User: The target is a YkgJ family cysteine cluster protein.

Target sequence: MNQFMATPIDNTKDGECSQCGRCCSAILPVNPNQILRIKKYLKKHPEIKPHNYTPILSKDFTDICPFLSEDKKCMIYEVRPDVCQHFKCDRFKDPNYKPMDYRQVKLINMFTTFSDEPCPQAPNLDGLNEILEDQKERAYGKKNVR

Starting minibinder: SRLRRLIRIIRRTEISPMIQHILLHILPRAIEEIEDEEEEEEILEVIIIFLASYLYEYREEFEELI

In silico complex, binder last:
């Protein structure tokens, strides 16, 4: 079914990440503890400023992580979210790939979460996060009977 | 079906690999565990609303699905 819905994007070269930067979305599934780690890291590295790739006058949201540098490198590599460490473009072709556990994640906008600046073009994530929260409650209740 | 029409619109777009992963891997698994058709349609509507703002260029096509 999912193969009919969309062909997974694979930008690997010879089974290796090509460092194209296309997976560096501004919207990421992250664990709340990862948010705290990133905030602490940014306090220690004040030279790192999240960049809003969405132009102020644009009506379109630009889905590029605010911590992706011009050289296509992650400015917060040491504390990057688990999904960024685990994600592989060729994952659907890898029989040994183990899916990450997404039961503790929420979807965040990386720019508005780590900057005091607004992004009016950013999509509202509350609906998607409510779906994820409802799923966690159902799975958690079934697996963890007090 | 709305799902089939939604898929046709998505195929003409180039969403980021991460958003594709979220919509196709994370959220569809939640939908597959839901047996209530009314709830499934509500979830689909949330996804369509998100896409209308995320892919503003295609906003009107997504809004027609609601």

All structures and binding outcomes here are computed predictions rather than measurements.

What does R11N/M18Q do?

Model: The modelled interaction stays about as strong. Binder R11 touches target F4 and hydrogen-bonds to its backbone, whereas N11 only grazes the target. Binder Q18 gives up methionine's packing against target P29 and V83 but bonds to the backbone of C23, which may compensate. The starting design remains the running best.

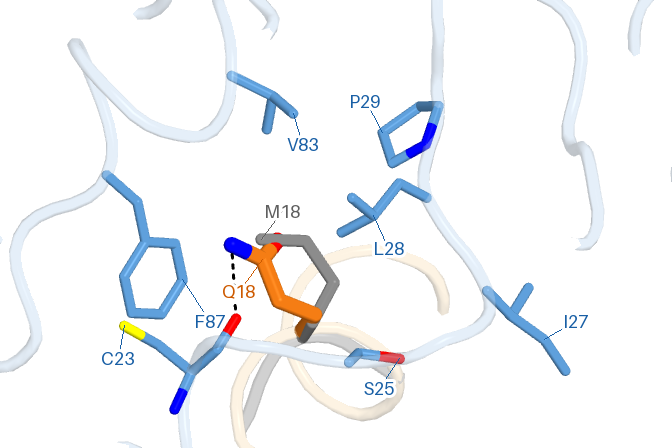
M18Q near target C23, L28 and F87, with the old side chain gray, the new one orange and target residues blue. Only one of the repeated predictions is pictured each time, with dashes for its possible hydrogen bonds; the description keeps to bonds found in a majority of the models.

User: How does I15D/I34G fare?

Model: It weakens the modelled interaction. Binder D15 gains a salt bridge to target R22, while G34 loses a marginal contact with target R138. Elsewhere, hydrogen bonds from binder S16 and Q20 disappear, perhaps outweighing the new charge pair.

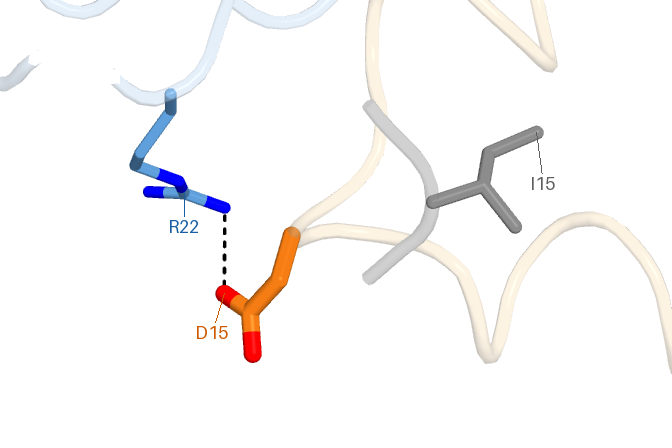
I15D beside target R22, with the old binder laid onto the new pose.

User: And P17S/I22F/Y56H?

Model: Predicted binding gets weaker. Binder P17 rests against target I9, R22, C23 and F87, and serine keeps little of that. The binder's larger F22 reaches additional target residues, Y102 and L132, while its H56 bonds to target D60 but leaves K59. Losing proline's packing and rigidity could be the cost, though no substitution is isolated.

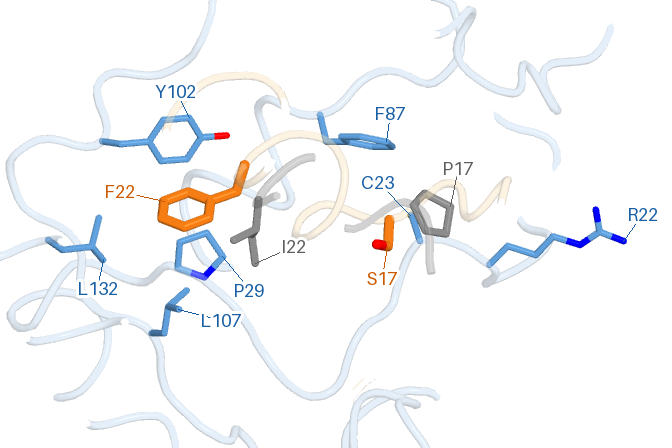
I22F and P17S among target C23, P29, F87 and Y102.

User: What about I19M/R29N?

Model: The modelled interaction gets stronger, making this candidate the running best. Binder M19 lies against target I27, as isoleucine does. Binder N29 settles against target Y102, where arginine only brushes Q135. Meanwhile, binder S16 switches its hydrogen bond from target D63 to S25. Flexible methionine or compact asparagine may fit better, and both are carried forward.

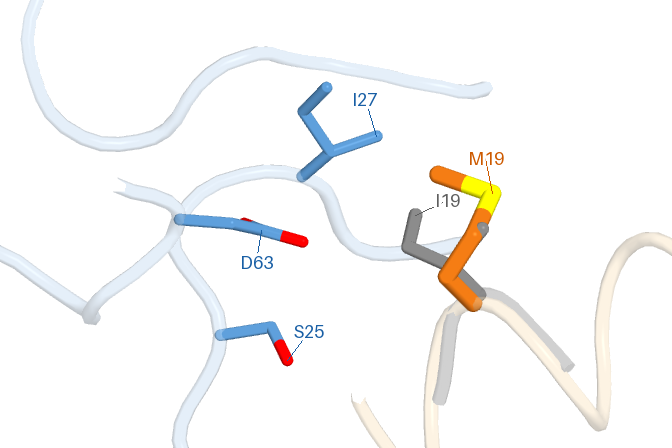
I19M with target S25, I27 and D63.

User: What happens with S16A/L44V on that design?

Model: This candidate is predicted to bind more weakly. Binder A16 lacks the hydroxyl that bonds to target S25, and binder V44 loses only a faint contact with target M1. The missing hydrogen bond seems the likelier cause, although valine also suits helices less well than leucine.

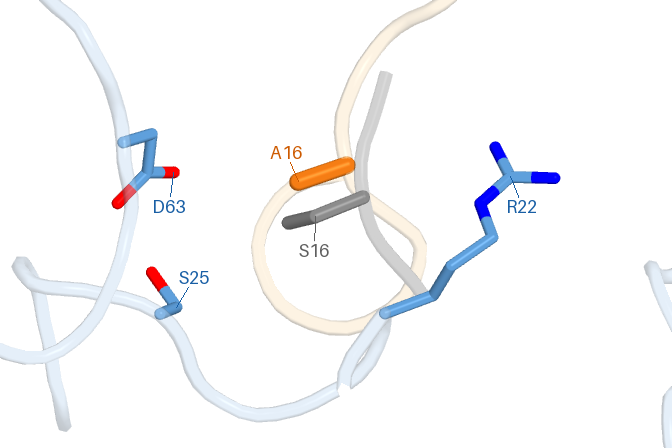
S16A near target R22, S25 and D63.

User: What comes of P28V/Y56Q/E57Q?

Model: The modelled interaction gets much weaker, and the binder sits differently. Its V28 loses target M1, and its Q56 loses the aromatic ring's packing against target K59 and D60. Binder Q57 bonds to the backbone of target I9 and D10, leaving D60. With the whole pose changed, the loss is hard to assign.

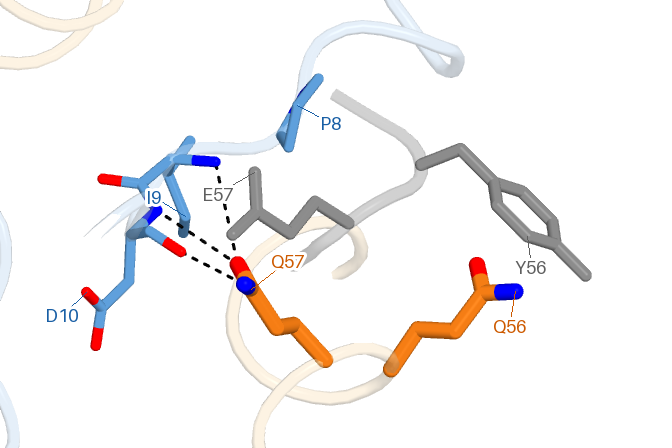
E57Q and Y56Q with target P8, I9 and D10, the old binder overlaid on the new pose.

User: How about L6W/I10Y/S16R?

Model: Expected binding weakens. Binder W6 loses leucine's contact with target F4, and binder Y10 remains peripheral. Binder R16 trades the bond to target S25 for bonds to the backbone of G21, R22, C24 and D63. Packing against target F92, P99 and Y102 disappears elsewhere, so added hydrogen bonds need not bring a net gain.

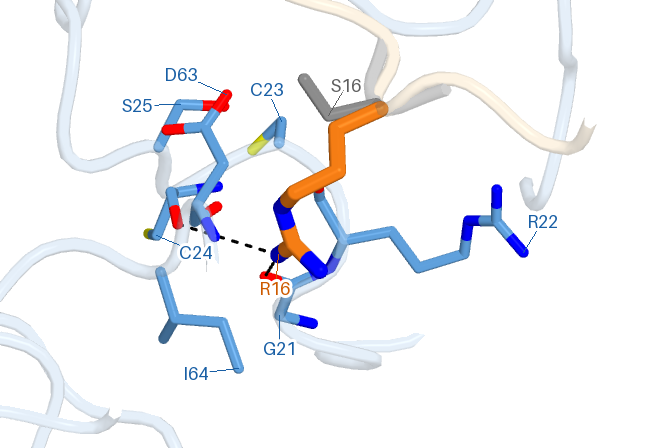
S16R among target G21, R22, C24 and D63.

User: What does I47V/F50V give?

Model: A far weaker modelled interaction, with no reliable placement of the binder. In the running best, binder F50 covers a hydrophobic patch of target I27, P123, L125 and L128, while binder I47 hardly reaches the target. Valine is probably too short to replace the ring.

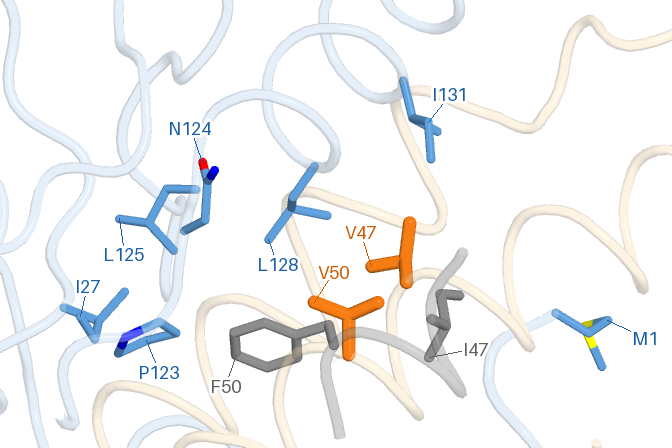
F50V and I47V with target I27, P123, L125 and L128.

User: And S16T/H25E?

Model: Predicted strength is essentially unchanged, so neither substitution is kept. Binder T16 retains a hydroxyl and the bond to target S25. Binder E25 exchanges histidine's contacts with target F92 for a salt bridge to R91, apparently an even trade.

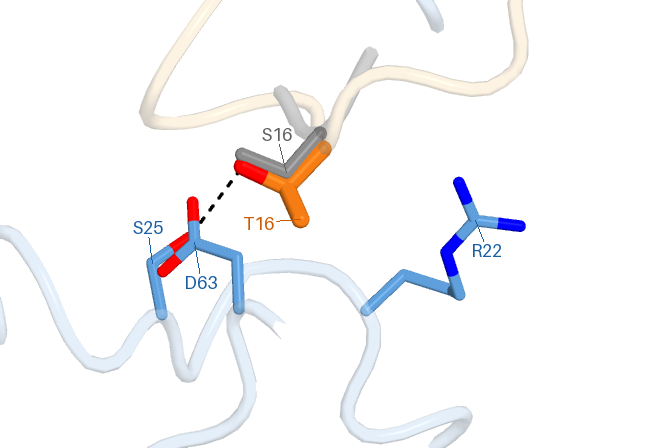
S16T beside target R22, S25 and D63.

User: How does L27V/E39D/F50V turn out?

Model: The modelled interaction weakens sharply, leaving no trustworthy pose. Each substitution shortens an interface side chain: binder L27 meets target L132, binder E39 pairs with target R138, and binder F50 covers the hydrophobic patch. F50V appears in both this candidate and I47V/F50V, which makes it a suspect without isolating it.

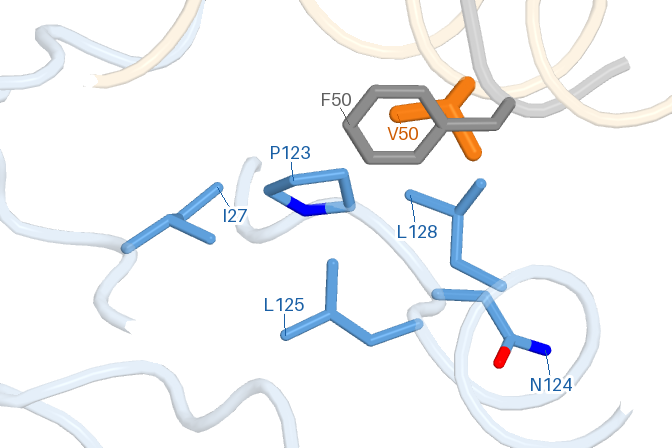
F50V with target I27, P123, L125 and L128.

User: What about F50N/Y54H?

Model: Computed binding is much weaker, and the pose shifts. Of the hydrophobic patch, binder N50 retains only target L128. Binder H54 keeps target P123 but loses tyrosine's packing against I27, F61 and D63, along with the D63 hydrogen bond. Smaller, more polar side chains seem poorly suited to this largely nonpolar surface.

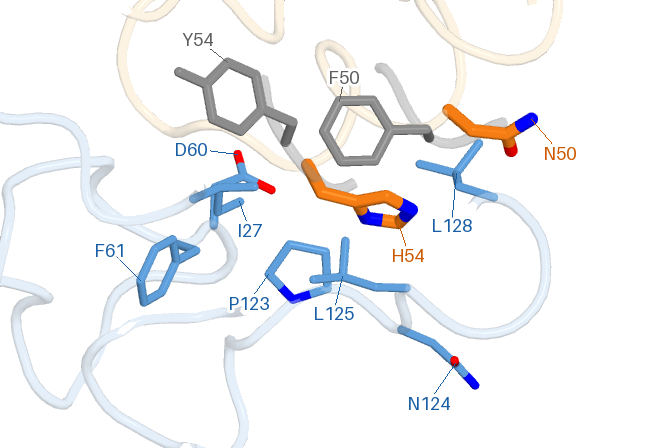
Y54H and F50N near target I27, F61, P123 and L128.

User: What is the effect of R11Y/E57L?

Model: The modelled interaction holds level, and the running best stays. Binder Y11 leans on target A6, which arginine only skims. Binder L57 removes a like-charge encounter with target D60 and packs there instead, but the backbone hydrogen bond goes. These changes may cancel out.

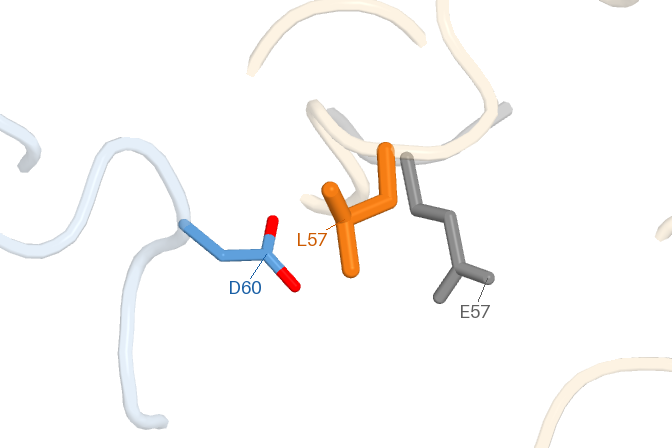
E57L beside target D60.

User: And S16N/H25F/E33Y?

Model: This strengthens the modelled interaction, and all three substitutions join the running best. Binder N16 replaces serine's bond to target S25 with bonds to the backbone of R22, C24 and D63, a role suited to an amide that both donates and accepts. Binder F25 loses histidine's hold on target F92. Where binder E33 has no lasting contact, Y33 lies along target Q135, R138, A139 and K142, its backbone bonding to the first two.

Binder N16 and Y33 are both plausible contributors. Arginine at position 16 makes similar bonds in a candidate with weaker predicted binding, so those bonds alone guarantee nothing.

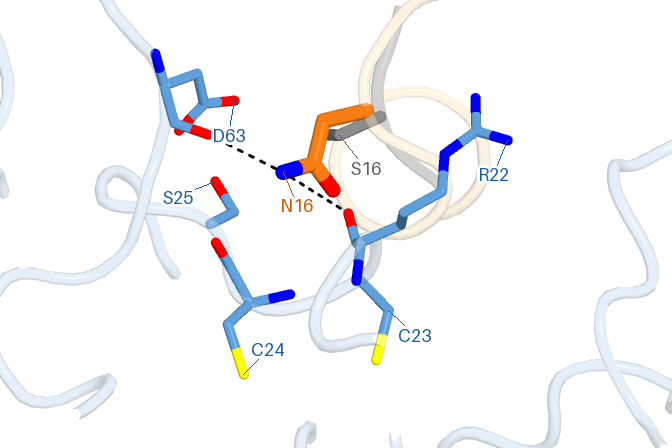
S16N among target R22, C23, C24, S25 and D63.

User: What does D36S/E57R do from there?

Model: The modelled interaction gets weaker. Binder position 36 stays clear of the target either way, and binder R57 turns the repulsion with target D60 into a salt bridge. However, the pose shifts, and binder I7, P17 and I26 lose packing against target F4, I9 and Y102, respectively, which may cost more than the bridge offers.

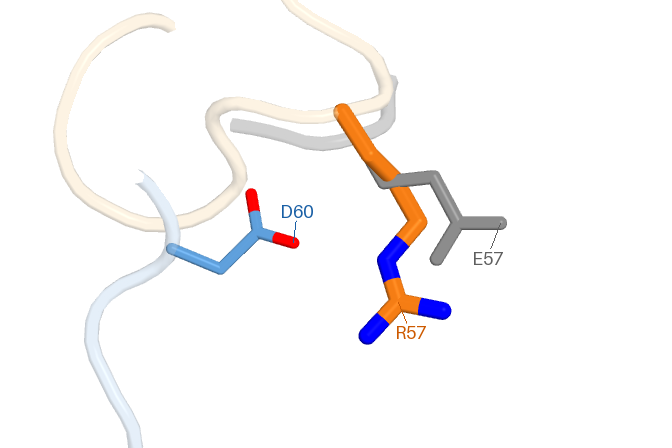
E57R next to target D60.

User: How does E42R/I43Q compare?

Model: Weaker binding is predicted. Binder position 42 has no stable target partner before or after. Binder Q43 still touches target I131, though a polar amide probably suits it less than isoleucine does. Binder I31 and E32 also lose their contacts with that target helix.

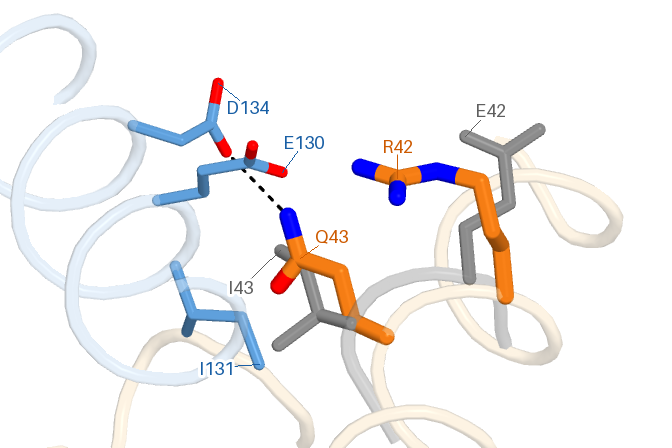
I43Q and E42R near target E130, I131 and D134.

User: What about P28R/I31V?

Model: There is little change in the modelled interaction, so the running best stands. Binder position 28 makes no consistent contact as either residue. Binder V31 loses target I131 and Q135, but the pose shifts and binder P17 and I22 pick up target F87 and L107, possibly making up the difference.

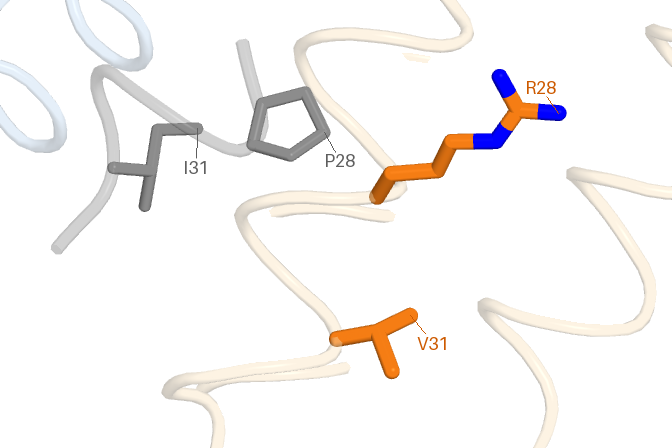
I31V and P28R, with the old binder laid onto the new pose.

User: Which design is best overall?

Model: The one carrying S16N/I19M/H25F/R29N/E33Y. Its modelled interaction is far stronger than the starting design's, and its interface is confidently predicted.

Final sequence: SRLRRLIRIIRRTEINPMMQHILLFILPNAIEYIEDEEEEEEILEVIIIFLASYLYEYREEFEELI

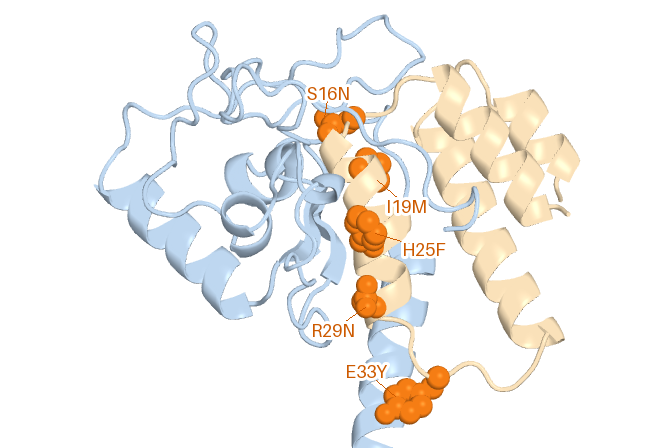
The whole final complex, with the target pale blue, the binder pale orange and side chains that differ from the start as orange spheres.

User: What does this target want from a binder?

Model: The predictions favor large aromatics at binder positions 50 and 54, covering the surface around target I27 and P123. Nonpolar binder residues extend that packing: P17 and M18 around target C23, M19 on target I27, and L27, I43 and V46 along the target helix bearing I131 and L132. At the edges, binder Y56 meets target K59 and D60, and binder E39 supplies an acidic partner for target R138.

They also favor a compact hydrogen-bonding side chain at binder position 16 together with tyrosine at 33, and methionine at 19 together with asparagine at 29. These substitutions arrive in groups, so individual credit remains uncertain.

The main thing to avoid is shrinking binder F50 or Y54. Candidates that replace binder P17, I43 or Y56 with more polar residues also have weaker predicted binding, and new salt bridges to target R22, D60 or R91 bring no net gain in the combinations tried.